The starting design is a 64-residue minibinder set against an AB hydrolase-1 domain-containing protein from Pseudomonadota, possibly one domain of the full protein. All structures and binding effects here are computed, not measured.

Target: MDMIGKLGFGTVELMGFLLGGFVAQDIALKAPGRVRKLILTGTGPAGGAGIERVGAVSWPLILKGMLTLRDPKTYLFFTSTPNGRRAANDFLARLKERKLDRDKGPTPRAFLRQLAAIKAWGRQAPQDLGRIRIPVLVANGDNDIMVPTSNSRDLARRIPNADLVIYEDAGHGGIFQYHAEFVPKALAFLAA

Starting binder: MEFYKVFNSSEFLEFLMDIFGIESKEEAEKIMKEAKEKYGLNISGVLVKDGDVEIPIFAFERLK

In silico complex, binder last:
Amino acid sequence: MDMIGKLGFGTVELMGFLLGGFVAQDIALKAPGRVRKLILTGTGPAGGAGIERVGAVSWPLILKGMLTLRDPKTYLFFTSTPNGRRAANDFLARLKERKLDRDKGPTPRAFLRQLAAIKAWGRQAPQDLGRIRIPVLVANGDNDIMVPTSNSRDLARRIPNADLVIYEDAGHGGIFQYHAEFVPKALAFLAA
Amino acid sequence: MEFYKVFNSSEFLEFLMDIFGIESKEEAEKIMKEAKEKYGLNISGVLVKDGDVEIPIFAFERLK
């Protein structure tokens, strides 16, 4: 029995960000009759260029966050331009407003396991993305340092029925930065 | 990997709010209602566990 059926769904559309994008690709490949559309954001294909090096890219910026007393997502998700800095501040302010207790972020162990999972995906042999025949929307910023933006272009090129949206002066958090454009586009894509 | 379905949980709503820039739980629920009424979509979530890593994925179902 496929995993979507075990969860009590008939057929679904899926959207995943980063690790969720890795898993959503796997689900679409393993249960092709269950997934009608796919949205892949801030993510990349198995074996994608640069994904294996996520740790080498991330650790200096995590240390920078610690030394500057700033949330590392400032540097990991957003560009260093004035526009990118404003986007980071806006994003983190929205997160802070919704949570009464700011010490509930991922444990250091959970974070390290996330990095290991990303690295493992980057080391994996390529999958046959041509088997993903359903409509797919791929979205990212034009300067994603965690999962290099070329991976979003690669997904769009290798998946037969894919649309690509790249946000200008945006990083891994591009869909958060441009949520006012992204959300309506995603809903219209799903409804079409 | 372990899979389970999560609807309107605080964890799923927090992820929805982060992705869609939605600032309150009431606003997120309103967006889910609008998706249903305007676009014919029911929005929910799936949490995938791999050890102590929880990976949320948005799941959308078409209304008949």
């Amino acid at each position: 029995m496929d995993m979507i059926g075990k969860l009590g769904f008939g057929t679904v559309e899926l959207m995943g960000f980063l690790l969720g994008g890795f898993v959503a690709q796997d689900i679409a490949l393993k249960a092709p009759g269950r997934v009608r559309k796919l949205i892949l954001t801030g993510t990349g294909p198995a074996g994608g260029a640069g994904i294996e090096r996520v740790g080498a890219v991330s650790w200096p910026l995590i240390l920078k966050g610690m030394l500057t007393l700033r949330d590392p997502k400032t540097y990991l998700f957003f560009t260093s331009t004035p526009n990118g800095r404003r986007a980071a501040n806006d994003f983190l302010a929205r997160l802070k407003e919704r949570k009464l207790d700011r010490d509930k972020g991922p444990t250091p162990r959970a974070f390290l396991r996330q990095l290991a999972a990303i690295k493992a995906w980057g080391r994996q042999a390529p999958q046959d993305l041509g088997r993903i025949r359903i409509p797919v929307l791929v979205a990212n910023g034009d300067n994603d340092i965690m999962v290099p933006t070329s991976n979003s272009r690669d997904l769009a090129r290798r998946i037969p029925n894919a649309d690509l949206v790249i946000y200008e002066d945006a990083g891994h958090g591009g869909i958060f930065q441009y949520h006012a454009e992204f959300v309506p586009k995603a809903l219209a894509f799903l409804a079409a | 990997m372990e899979f389970y379905k999560v609807f309107n949980s605080s964890e799923f709503l927090e992820f929805l709010m982060d992705i869609f820039g939605i600032e309150s739980k009431e606003e997120a629920e309103k967006i889910m209602k609008e998706a249903k009424e305007k676009y014919g979509l029911n929005i929910s979530g799936v949490l995938v566990k791999d050890g102590d890593v929880e990976i949320p994925i948005f799941a959308f179902e078409r209304l008949k």

The binder's third strand pairs with a target strand, making backbone hydrogen bonds from binder Phe58 to target Met15 and from binder Phe60 to target Glu13. Its sheet covers target Leu7, Phe9 and Val23, while its first helix lies against target Arg98, Phe176 and Val183. Each candidate adds one binder mutation to the working design, the best so far, and is compared with it.

## Candidate 1: Glu61 to Ala

Glu61, on the third strand, rests against target Phe9. With Ala there, computed binding goes down. Ala still touches that ring, and the small rearrangements elsewhere do not clearly explain the drop.

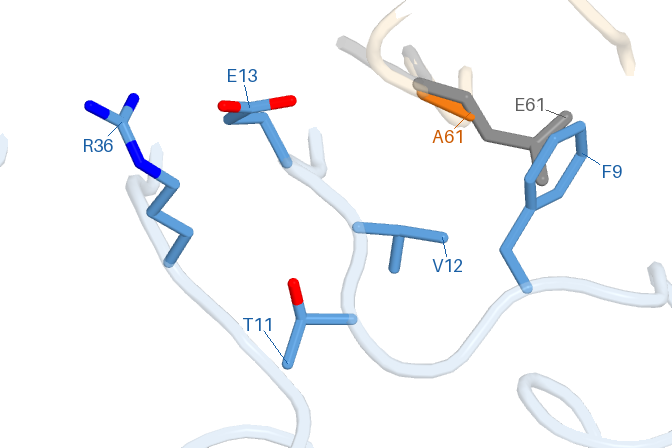
Glu61 to Ala near target Phe9 and Val12, with the old side chain gray, the new one orange and target residues blue. The close-ups each come from a single predicted structure, whose polar contacts are dashed; the discussion ignores those that don't recur across predictions.

## Candidate 2: Phe58 to Lys

Phe58 meets target Met15 through both backbone and side chain. The Lys version is far inferior by the score. It has no reliable placement on the target, probably because a charge is poorly tolerated against the nonpolar methionine.

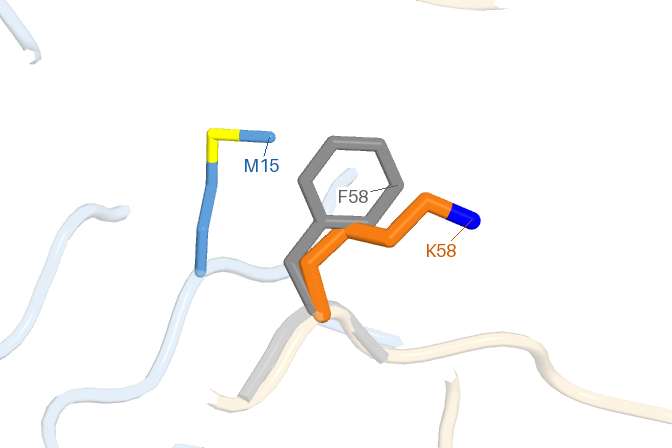
Phe58 to Lys beside target Met15.

## Candidate 3: Lys5 to Gln

Lys5, on the first strand, leans on target Phe9. Gln leaves computed binding about level and is not kept. It makes no consistent target contact, suggesting that the lysine's contribution is small.

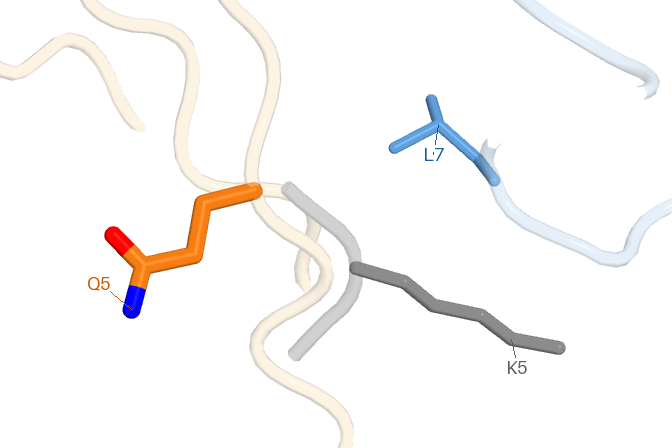
Lys5 to Gln near target Leu7, with the old binder overlaid on the new pose.

## Candidate 4: Ala59 to Val

Ala59 sits between the two strand-pairing residues and touches target Phe9. The Val candidate is superior by the score and becomes the working design. Val reaches target Val12 and Leu14 as well as Phe9. It likely fills hydrophobic space that a methyl group leaves open, and its branched shape suits a strand.

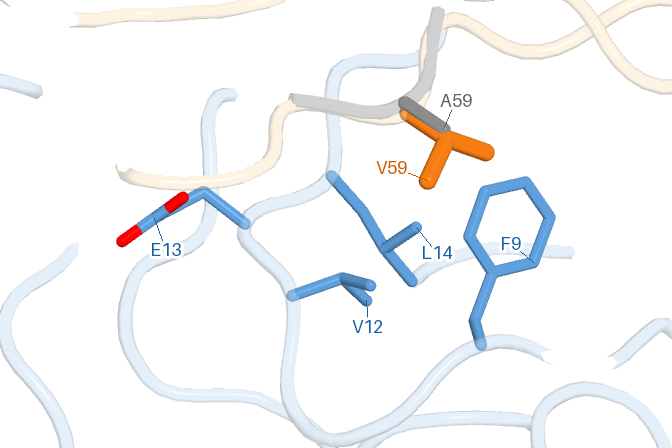
Ala59 to Val among target Phe9, Val12 and Leu14.

## Candidate 5: Ile57 to Arg

Ile57, also on the third strand, lies against Gly20 and Val23 of a target helix. Arg makes the design much less likely to bind, by the model. No dependable pose emerges; presumably this close, nonpolar spot cannot house a long, charged side chain.

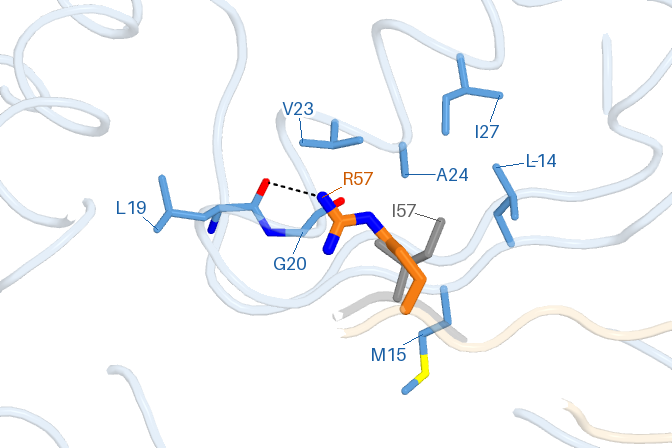
Ile57 to Arg near target Leu14, Gly20 and Val23.

## Candidate 6: Phe60 to His

Phe60 pairs with the backbone of target Glu13 and contacts target Glu13, Met15 and Leu190. Computed binding falls sharply with His. The pairing survives, as do the Glu13 and Leu190 contacts, but the Met15 contact disappears. A smaller, polar ring probably covers this patch poorly, even with an added hydrogen bond to the Glu13 backbone.

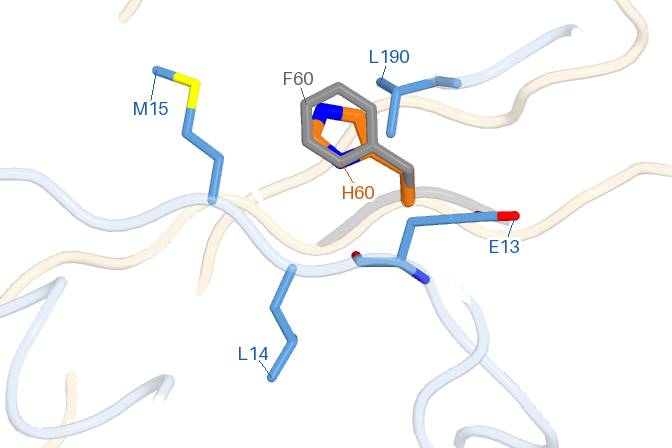
Phe60 to His beside target Glu13, Met15 and Leu190.

## Candidate 7: Ile19 to Val

Ile19, in the first helix, touches target Phe176. By the model, the Val variant is more likely to bind, and it takes over as the working design. Val contacts target Met15 and Phe182 instead, while binder Phe15 picks up target Phe17 and binder Asp18 picks up target Phe91. Losing one carbon may let the helix settle more comfortably.

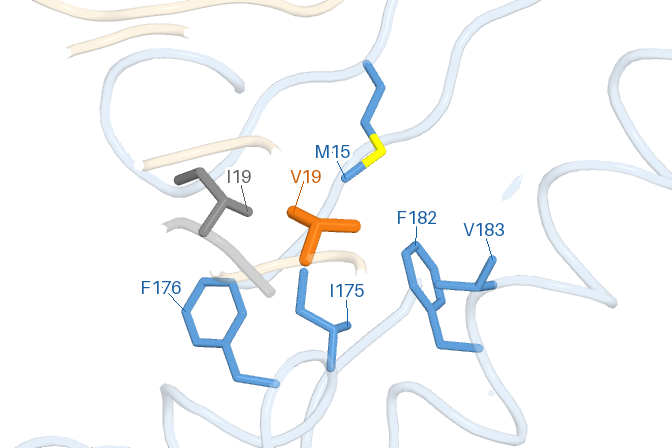
Ile19 to Val near target Met15, Phe176 and Phe182, with the old binder overlaid on the new pose.

## Candidate 8: Glu61 to His

Glu61 still rests on target Phe9. The His candidate is inferior by the score. His keeps that contact, but the pose shifts, parting binder Lys5 from target Phe9 and binder Phe15 from target Phe17. Both Ala and His remove a negative charge, though no salt bridge explains why that should matter.

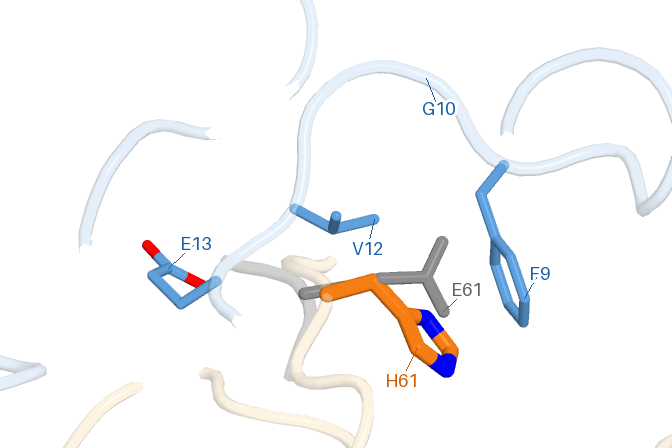
Glu61 to His near target Phe9 and Val12.

## Candidate 9: Leu41 to Tyr

Leu41, on the second strand, contacts target Leu190. Tyr brings computed binding down. It retains that contact and hydrogen-bonds to target Glu13 and the Leu190 backbone, but binder Arg62 loses contacts with target Glu13 and Ala191. The larger ring may gain its bonds by displacing a neighbor.

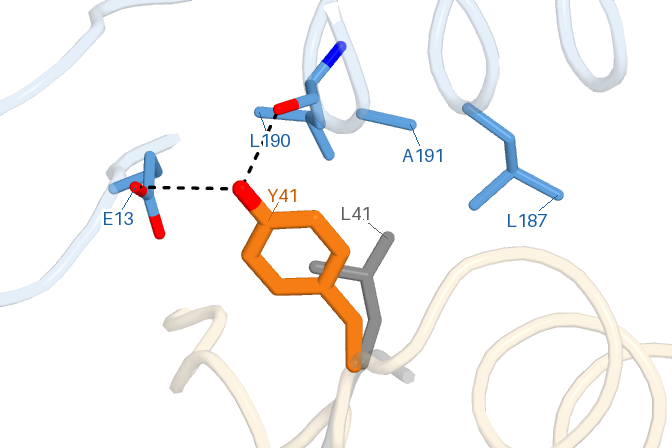
Leu41 to Tyr beside target Glu13, Leu190 and Ala191.

## Candidate 10: Ile57 to Arg

In the current working design, Ile57 touches target Leu14 as well as Gly20 and Val23. Arg is far inferior by the score here too. Again the binder cannot be placed with confidence, which supports a need for nonpolar packing at this position.

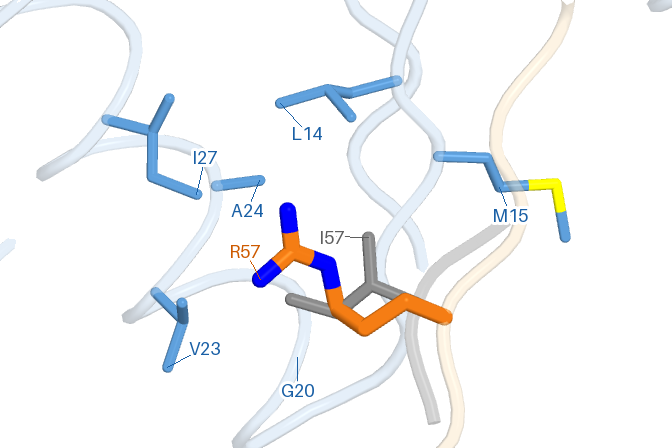
Ile57 to Arg among target Leu14, Gly20 and Val23.

## Candidate 11: Arg62 to Met

Arg62 touches target Glu13, Arg36 and Ala191, hydrogen-bonds to the backbone of target Leu190 and Ala191, and sits near the like-charged target Lys37. Met is about as likely to bind, by the model, so Arg stays. Met only grazes the target; relief from charge repulsion may offset the lost bonds.

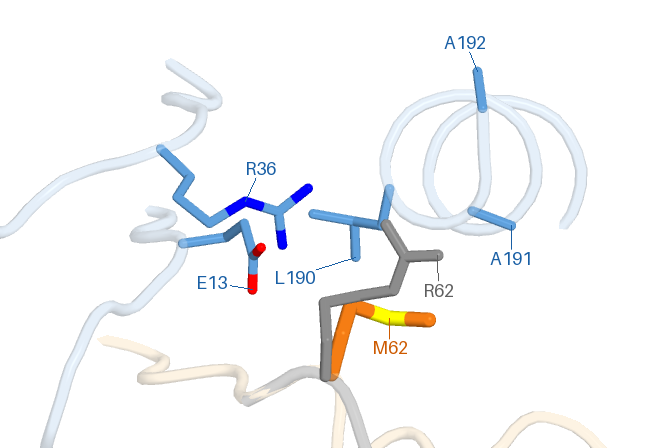
Arg62 to Met near target Glu13, Arg36 and Leu190.

## Candidate 12: Tyr4 to His

Tyr4, on the first strand, just brushes target Leu7. Computed binding is essentially unchanged with His, and the mutation is set aside. His makes equally faint contact, as expected of a peripheral position.

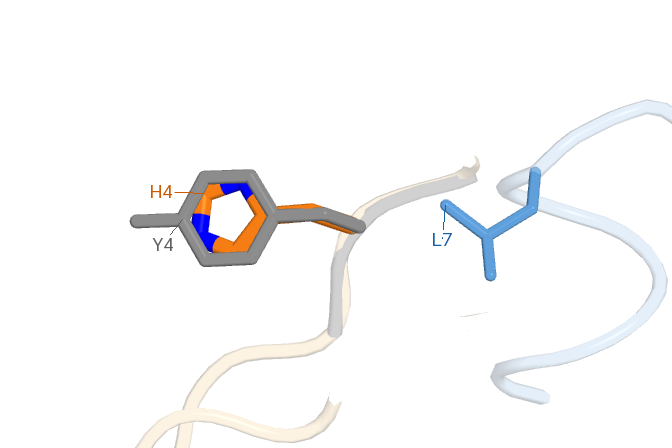
Tyr4 to His near target Leu7.

## Candidate 13: Phe15 to Val

The binder's Phe15, in the first helix, lies against target Phe17. With Val, the design is less likely to bind, by the model. Val only skims target Arg102, and binder Val19 loses target Met15. The shorter side chain probably cannot replace the contact between aromatic rings.

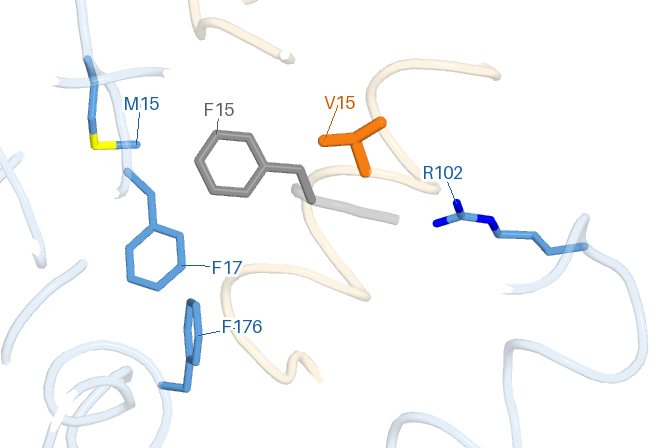
Phe15 to Val near target Phe17, Arg102 and Phe176.

## Candidate 14: Asp18 to Asn

Asp18, in the same helix, forms a salt bridge with target Arg98 and touches target Phe91 and Phe176. Asn proves inferior by the score. It touches target Leu95 and hydrogen-bonds to Arg98, but is neutral. Since the two side chains are similar in size, the missing charge is the likely cause.

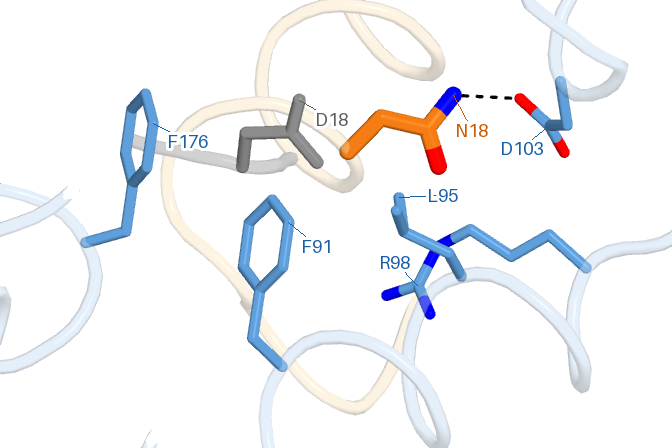
Asp18 to Asn near target Phe91, Leu95 and Arg98.

## Candidate 15: Phe20 to Asn

Phe20 contacts target Val183 and makes a backbone hydrogen bond with target His179. Computed binding drops when it becomes Asn. The new residue has only glancing contact with target Phe176 and His179, so a small polar group seems a poor substitute for the ring's hydrophobic surface.

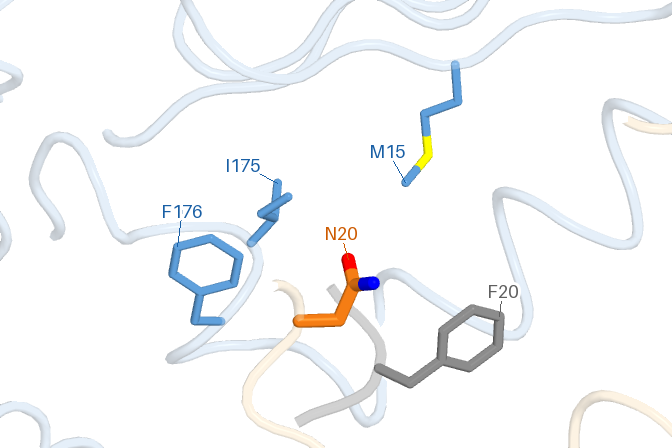
Phe20 to Asn near target Met15 and Phe176, with the old binder overlaid on the new pose.

## Candidate 16: Phe58 to Leu

Phe58 still pairs with target Met15 and lies against its side chain. Computed binding goes up with Leu, giving a new working design. Leu preserves both interactions, and binder Phe15 gains target Phe176. Taken with the Lys result, this suggests the position needs hydrophobicity but not a ring. The contacts alone say little about why Leu is preferred.

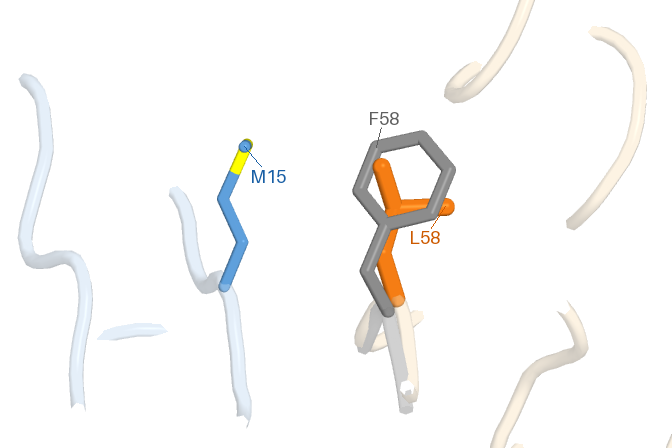
Phe58 to Leu beside target Met15.

## Candidate 17: Ser44 to Tyr

Ser44, on the second strand, is only lightly in contact with target Phe9. The model makes the Tyr variant much less likely to bind. Tyr does settle against Phe9, but binder Phe3 loses target Val23 and binder Phe15 loses target Phe176. Its bulk may disturb the wider fit, though these changes hardly account for so large a drop.

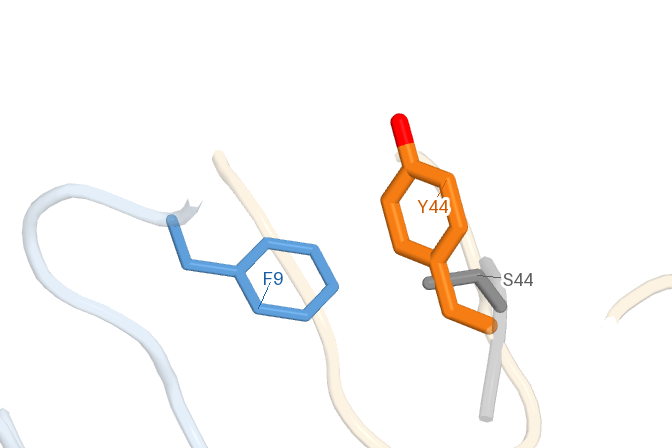
Ser44 to Tyr beside target Phe9.

## Candidate 18: Asp18 to Tyr

Asp18 holds its salt bridge to target Arg98, alongside target Phe91 and Phe176. By the score, Tyr is far inferior. It contacts both rings and target Leu95, but the salt bridge goes, as does binder Met17's backbone hydrogen bond to Arg98. As with Asn, losing the charge probably hurts, and added bulk may compound it.

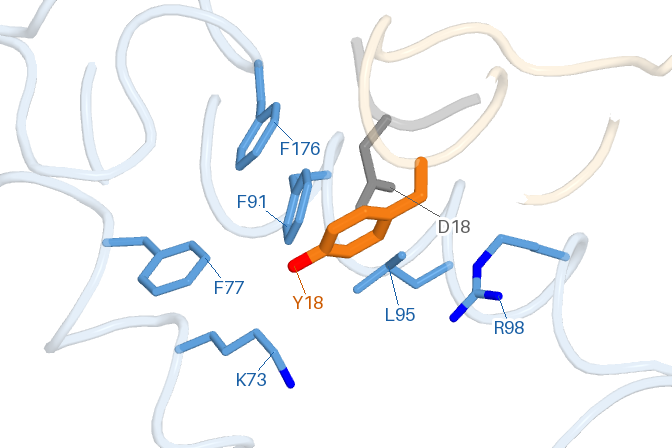
Asp18 to Tyr among target Phe91, Leu95, Arg98 and Phe176.

## The final design and what the predictions favor

The best design is candidate 16, carrying Ala59 to Val, Ile19 to Val and Phe58 to Leu. It is far superior to the start by the score, and its interface is predicted with confidence.

Final binder: MEFYKVFNSSEFLEFLMDVFGIESKEEAEKIMKEAKEKYGLNISGVLVKDGDVEIPILVFERLK

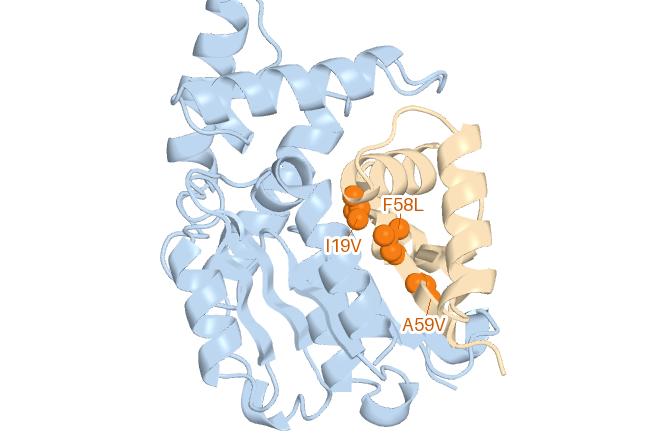
The final complex, with the target pale blue, the binder pale orange and side chains that differ from the start as orange spheres.

The predictions favor a binder strand paired with target Glu13 and Met15 and lined with hydrophobic side chains. Binder Ile57 meets target Gly20 and Val23, Leu58 covers target Met15, Val59 fills the space by target Phe9, Val12 and Leu14, and Phe60 spans target Met15 and Leu190. Next along, Glu61 is preferred to Ala or His, for unclear reasons.

In the binder's first helix, they favor Phe at positions 15 and 20, a compact Val at 19, and a negatively charged Asp18 facing target Arg98. Binder positions 4, 5 and 62 each tolerate the one replacement tried.

The changes to avoid are positive charge at binder positions 57 and 58, a polar ring at 60, loss of the acid at 18, and a bulky Tyr at 41 or 44, where new local contacts come with lower predicted binding.